Student: Which surface of the target, an outer membrane lipoprotein-sorting protein from Thermus, does this helical minibinder cover?
The target sequence is MRTVWMTLALALSSALALSPEEVWKALEAHAKVEGYLAQARQGPVVYQVAFRRPWVRIDWLEGPEYLKGSALVSDGQRAWSRGPKGPWQEGKATPPDDPLQLLFTDFPKVAQEYAVRDPQEEGGLWRFLLVKKNPPKDERQPAAWRITLNPKGHLPFRVEVLSPSGKLLSQVEYLKLDLNPPPQSLFEVKR
The starting binder is MTIREKAEELLDEAEREGISLEESFMFGYSARQFVKRMVLPDDVKKKLLEIIDLFMELVDEREK

Backbone model:
């Protein structure tokens, strides 16, 4: 049973290339997501992202002393943040410049500013580049995101952030992902 | 202490912790993204970003 199914899947995959249009449909689905709860690792840093449109909360769970226990809450207009032991500070929200966050908050901007390159299917997952149409020249700034996506979940599994020359700037791995909107109380700034 | 001295201190600390140059660069990138998002006084944020940028530059120099 498994052998026949795998043979058919391999044959179909080799005959049918994943198109940028199919990838864009999966990316567009993010704009319809009401919320999610995710845990991700970026090097020595582990953080949790809670999203319930338009609210976002980030808690830094593991990492350096200055970072572990820090939190950020935002409604897209205002933001509140605190260090590990510090009080909450309130200010203006910093618009996300990360296309993965923008997929949920401003999909038209992502579609306008980025292109999908080199889409391929590998082991039931989709892998592609999301590339800035007008990349920066500074090698310390991101120009492309190599994304491994589960097409059934529509959410990134792994993300590699690349400089204009293709140098790896960052690598994010999603450890947990729940597409159910978290409760609104999670976004309350508690003093 | 100058911003260069602070950046060099960060790199020295990373070395004492046994962090590779590749990991140190990614750490700097992550720290920069964190500082950009946090609500901080403008002068504090600017100084922290300058230190992190110089740290990443120093890591790049050692990788060569």
């Amino acid at each position: 049973m498994r052998t026949v199914w795998m043979t058919l899947a391999l044959a179909l995959s080799s005959a049918l290339a994943l198109s940028p249009e199919e990838v864009w449909k999966a990316l567009e689905a993010h704009a319809k997501v009401e919320g999610y709860l995710a845990q991700a690792r970026q090097g020595p840093v582990v953080y949790q992202v809670a999203f319930r449109r338009p609210w976002v909360r980030i808690d830094w769970l593991e990492g350096p002393e200055y970072l572990k226990g820090s939190a950020l809450v935002s409604d897209g207009q205002r933001a509140w943040s605190r260090g590990p032991k510090g009080p909450w500070q309130e200010g203006k929200a910093t618009p996300p410049d990360d296309p993965l966050q923008l997929l949920f908050t401003d999909f038209p901007k992502v579609a306008q500013e980025y292109a999908v390159r080199d889409p391929q299917e590998e082991g039931g997952l989709w892998r592609f580049l999301l590339v800035k149409k007008n990349p920066p020249k500074d090698e310390r700034q991101p120009a492309a995101w190599r994304i491994t996506l589960n097409p059934k979940g529509h959410l990134p599994f792994r993300v590699e952030v690349l400089s204009p020359s293709g140098k790896l700037l960052s690598q994010v791995e999603y450890l947990k992902l729940d597409l159910n909107p978290p409760p609104q109380s999670l976004f309350e700034v508690k003093r | 202490m100058t911003i260069r001295e602070k950046a060099e201190e960060l790199l020295d600390e990373a070395e004492r912790e046994g962090i590779s140059l590749e990991e140190s660069f990614m750490f700097g990138y992550s720290a920069r993204q964190f500082v950009k998002r946090m609500v901080l006084p403008d002068d504090v944020k600017k100084k922290l970003l300058e230190i992190i940028d110089l740290f990443m530059e120093l890591v790049d120099e050692r990788e060569k």

Tutor: It covers a face of strands and loops. The binder's second helix runs past the target's Leu169 and Trp60, the following loop lies near Ser81, and the third helix faces Arg140 and Lys167. Every structure and effect here is a computed prediction, not a measurement.

Student: The first step makes I52L and E57D in the binder's third helix. Ile52 has no steady target contact, and Glu57 grazes the target's Arg140. What happens?

Tutor: The pair gives a predicted gain and becomes the working design. Asp57 forms a salt bridge with Arg140, which the binder's Phe25 now touches too. The shorter acid may place its charge better, though Leu52 could contribute without contacting the target.

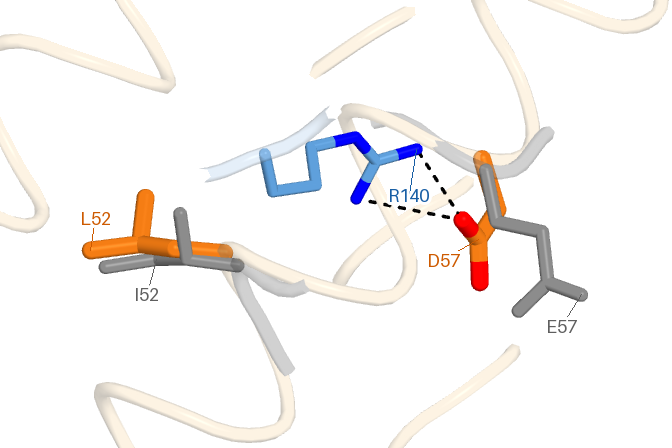
E57D and I52L are shown with the target's Arg140, with old side chains gray, new ones orange and target residues blue. Only one of the repeated predictions is pictured each time, with dashes for its possible hydrogen bonds; the text follows the consensus of the predictions, so the two can differ.

Student: What about F25I with D57E? The binder's Phe25 rests against Arg140, Lys167 and Leu169, and Asp57 holds that bridge.

Tutor: That is a predicted loss, so neither stays. Ile25 only brushes Leu169, and Glu57 hardly reaches Arg140. Losing either the broad ring or the bridge could explain it.

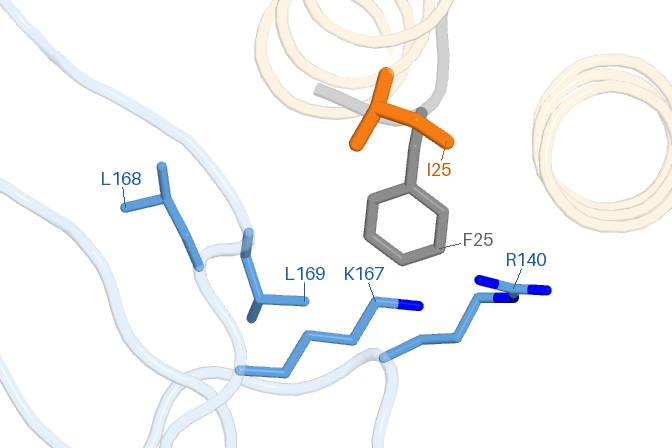
F25I is shown with the target's Arg140, Lys167, Leu168 and Leu169.

Student: Next come L40V, at a loop residue skimming the target's Gln89, and D57H, again at the partner of Arg140.

Tutor: The predicted loss is large, and both are dropped. Val40 makes no steady contact, and the mostly neutral His57 forms no bridge. The binder's Phe25 and Met56 also leave Arg140, suggesting that this patch loosens.

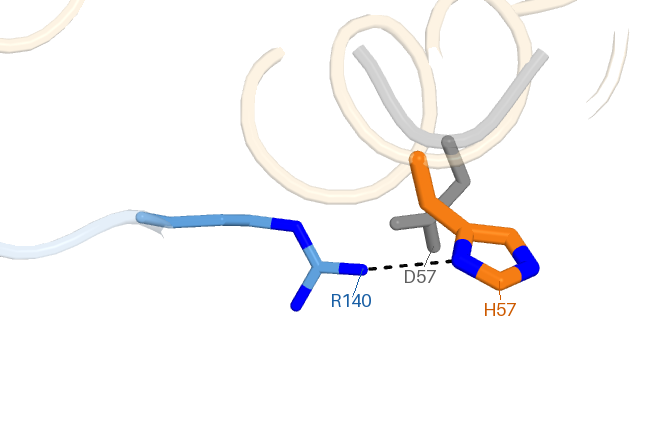
D57H is shown with the target's Arg140.

Student: And Y29L with F34K, in the second helix? Tyr29 lies on the target's Leu169 and Ser170, and Phe34 on Trp60.

Tutor: They bring a large predicted loss and are discarded. No reliable bound arrangement emerges, so the new contacts are unknown. Removing both rings while putting a charge near a greasy surface is a plausible cause.

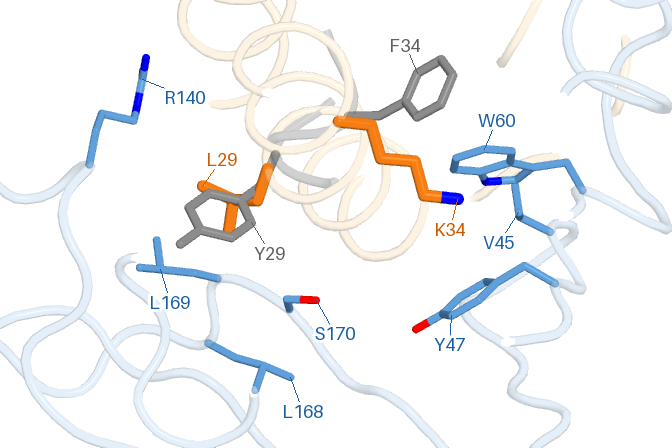
Y29L and F34K, laid onto the earlier design's pose, are shown with the target's Val45, Tyr47, Trp60, Arg140, Leu168, Leu169 and Ser170.

Student: Now A31G, M38L and D60E. The binder's Ala31 has no regular contact, Met38 touches Ser81, and Asp60 pairs with Arg140 and Lys167.

Tutor: A predicted gain makes this the working design. Gly31 grazes the target's Tyr66, Leu38 settles against Trp60, and Glu60 keeps both bridges. Leucine may suit the aromatic surface, and glutamate may reach its partners more comfortably, but the credit is shared.

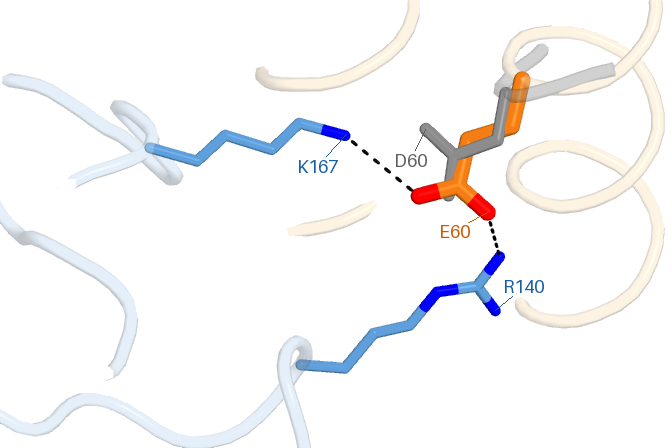
D60E is shown with the target's Arg140 and Lys167.

Student: What do M26Q and R32Y do? Met26 lies along the target's Leu168, Leu169 and Ser170, while Arg32 has no stable partner there.

Tutor: The prediction is essentially unchanged, and the working design stands. Gln26 keeps those neighbours and adds a hydrogen bond to Gln171, while Tyr32 finds no partner either. An extra hydrogen bond need not help, perhaps because it replaces one to water.

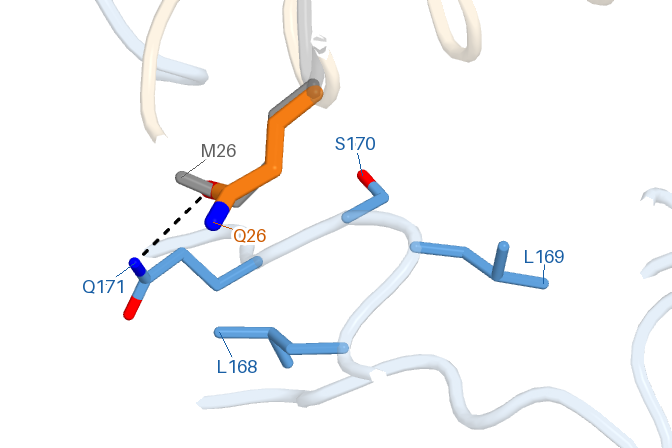
M26Q is shown with the target's Leu168, Leu169, Ser170 and Gln171.

Student: Then F25W, L40A and E60D? Here the binder's Phe25 touches Lys167 and Leu169, Leu40 skims Gln89, and Glu60 bridges Arg140 and Lys167.

Tutor: This set is rejected with a large predicted loss. Ala40 still skims Gln89, but Trp25 trades Lys167 for Arg140, and Asp60 bridges only Arg140. Aspartate reached both earlier, so its length alone is an incomplete explanation. The bulkier ring may shift the helix, since the binder's Ser30 and Phe34 also lose contacts.

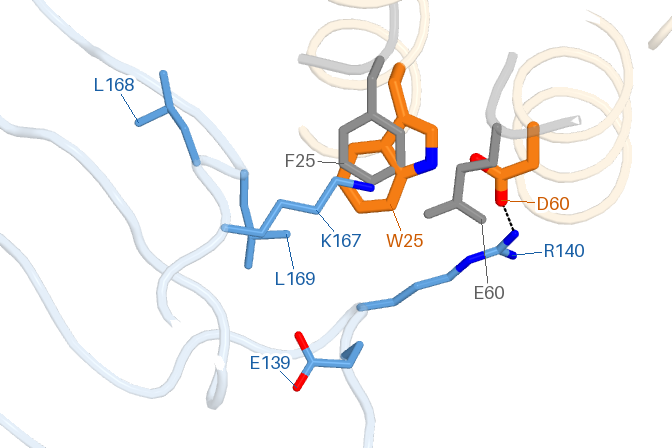
F25W and E60D are shown with the target's Glu139, Arg140, Lys167, Leu168 and Leu169.

Student: How about M26Q with I51T? Met26 again sits along Leu168 to Ser170, and Ile51 lacks a steady target contact.

Tutor: The predicted effect is neutral, and neither is kept. Gln26 covers the same stretch, this time without the hydrogen bond, and Thr51 stays out of contact. Position 26 seems to accept a polar chain of similar length.

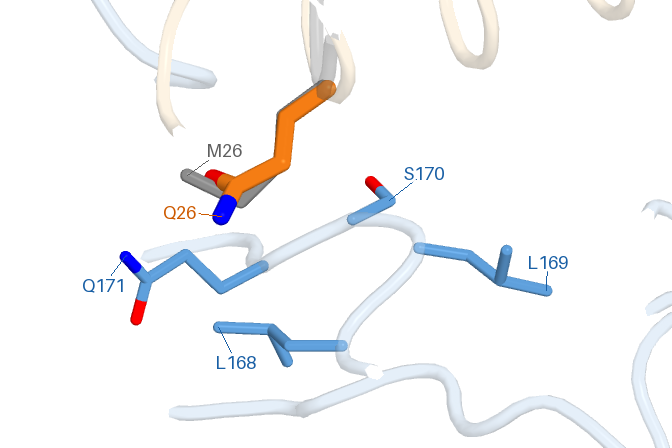
M26Q is shown with the target's Leu168, Leu169, Ser170 and Gln171.

Student: Next are V39T, D53T and M56H. The binder's Val39 sits against Ala79 to Ser81 and Gln89 to Gly91, with a backbone hydrogen bond to Ser81. Asp53 has a backbone-mediated bond with Arg140, which Met56 also touches.

Tutor: A large predicted loss rules them out. Thr39 adds hydrogen bonds to Ser81 and the backbone of Gln89, and Thr53 and His56 rest on Arg140. However, the binder's Ser30 loses its bonds to Gln42 and Ser170. A hydroxyl may fit poorly where valine nestles, or removing an acid near Arg140 may be costly.

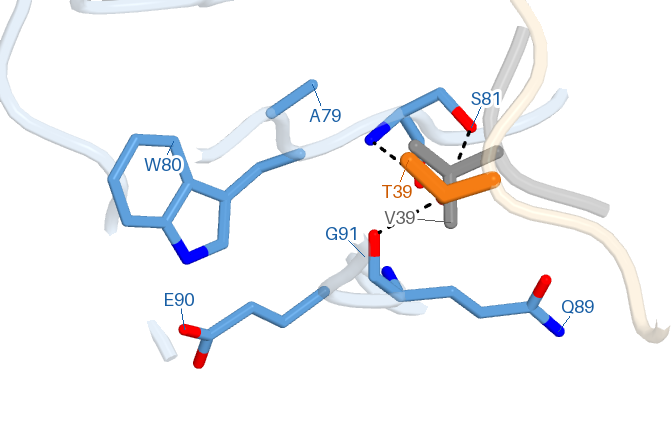
V39T is shown with the target's Ala79, Trp80, Ser81, Gln89, Glu90 and Gly91.

Student: What about F25I and D57E on the present working design, where Phe25 contacts Lys167 and Leu169, and Asp57 bridges Arg140?

Tutor: Here the predicted loss is large, and the pair is set aside. Glu57 does bridge Arg140, but Ile25 scarcely meets Leu169, and the binder's Glu60 loses Lys167. Poor packing at position 25 is common to both attempts, which points toward the ring without isolating it.

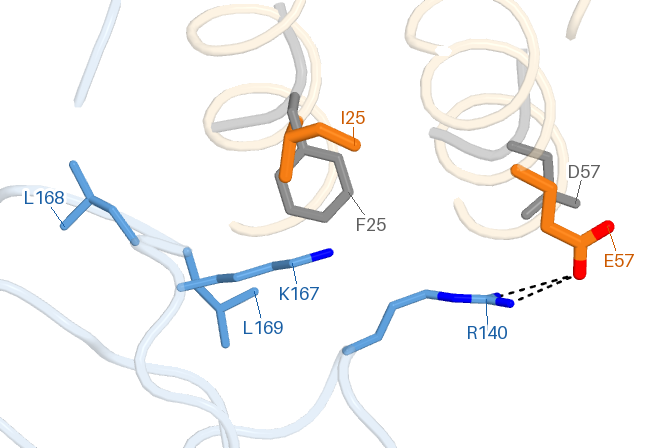
F25I and D57E are shown with the target's Arg140, Lys167, Leu168 and Leu169.

Student: And L38F with M56Q? The binder's Leu38 leans on Trp60, and Met56 on Arg140.

Tutor: The result is a predicted loss, so both are left behind. Gln56 still touches Arg140, and Phe38 reaches Ser70, Ser81 and Arg82 as well as Trp60. Yet the binder's Phe34 loses Val45 and Tyr47, and Arg37 loses Leu72. The larger ring may push its neighbours off the target.

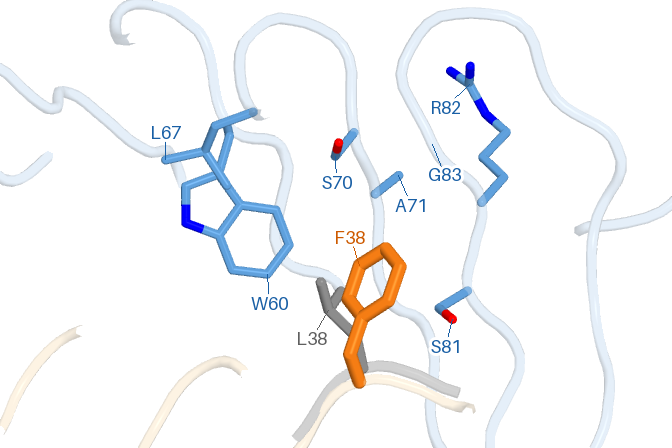
L38F is shown with the target's Trp60, Leu67, Ser70, Ala71, Ser81, Arg82 and Gly83.

Student: Now L10M and F27N. Leu10, in the first helix, has no steady target contact, and Phe27 touches the target's Pro44 and Pro64.

Tutor: Both enter the working design with a predicted gain. Met10 stays off the interface, Asn27 keeps only Pro44, and the binder's Leu48 now meets Tyr66. A smaller residue might let the binder settle closer, but the contacts offer no clear explanation.

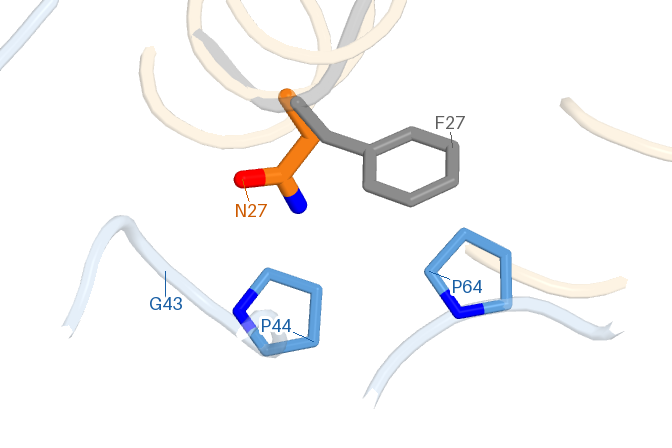
F27N is shown with the target's Gly43, Pro44 and Pro64.

Student: What follows from R32Y, V44E and M56A? The binder's Arg32 and Val44 have no lasting contacts, and Met56 now only grazes Arg140.

Tutor: The prediction holds level, so the working design is retained. Tyr32 and Glu44 remain unengaged, and Ala56 still grazes Arg140. The long side chain at position 56 appears dispensable here.

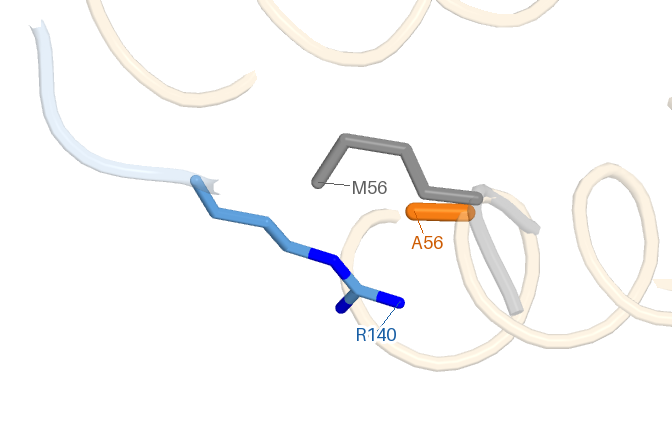
M56A is shown with the target's Arg140.

Student: And F34M with L48K? Phe34 sits among the target's Gln42, Val45, Tyr47, Trp60 and Leu67, and Leu48 lies on Tyr66.

Tutor: There is no real predicted change, and they are not adopted. Met34 keeps all those neighbours, while Lys48 only brushes Tyr66. A sizeable hydrophobic chain seems enough at position 34, even without a ring.

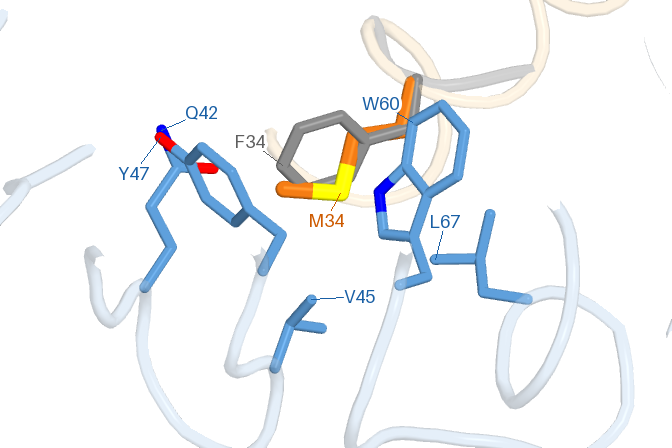
F34M is shown with the target's Gln42, Val45, Tyr47, Trp60 and Leu67.

Student: What about N27F, V39L and D57T? The binder's Asn27 touches Pro44, Val39 fits against Ala79, Ser81 and Gln89 to Gly91, and Asp57 bridges Arg140.

Tutor: They produce a predicted loss and are not kept. Phe27 regains Pro64. Leu39 keeps the backbone bond to Ser81 but swaps Gly91 for Trp80, and Thr57 offers Arg140 only a hydrogen bond. The missing charge is one candidate, though any of these mutations could matter.

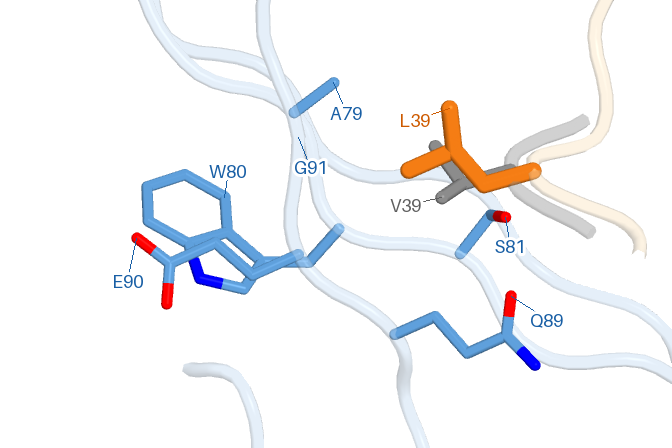
V39L is shown with the target's Ala79, Trp80, Ser81, Gln89, Glu90 and Gly91.

Student: Which design comes out best overall?

Tutor: The working design carrying L10M, F27N, A31G, M38L, I52L, E57D and D60E. It shows a large predicted gain over the start and a confidently modelled interface, though whether it really binds is unknown.
Its sequence is MTIREKAEEMLDEAEREGISLEESFMNGYSGRQFVKRLVLPDDVKKKLLEILDLFMDLVEEREK

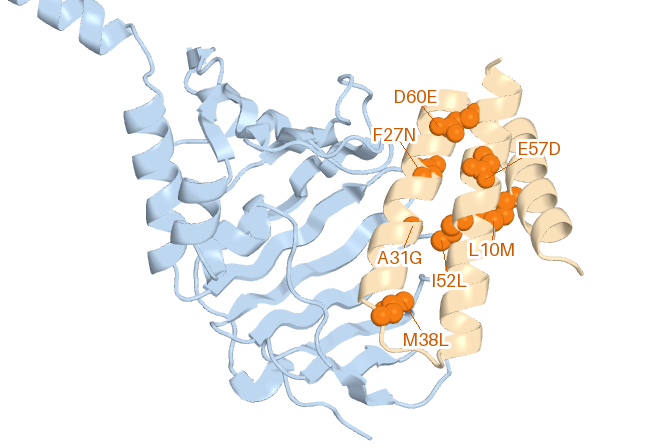
The whole final complex is shown with the target pale blue, the binder pale orange and side chains that differ from the start as orange spheres.

Student: So what does this target want from a binder?

Tutor: The predictions favor hydrophobic packing across the strands, with acids beside it. On the binder, that means Phe25 and Tyr29 over the target's Leu169, phenylalanine or methionine at position 34 near Val45, Tyr47 and Trp60, and Leu38 against Trp60. Compact Val39 fits beside Ala79 and bonds to Ser81 through the backbone. Asp57 pairs with the target's Arg140, and Glu60 with both Arg140 and Lys167.

The binder's Ser30 adds hydrogen bonds to Gln42 and Ser170, and Arg37 to Gln101, though neither was varied. Asparagine suffices at position 27, and positions 26, 32 and 56 tolerate some change.

The predictions disfavor designs with isoleucine or tryptophan at 25, leucine at 29 together with lysine at 34, a ring at 38, threonine or leucine at 39, or no acid at 57. Each came with other mutations, so these warnings are inferences. Extra contacts at one position are no reason to expect a gain when the surrounding residues lose theirs.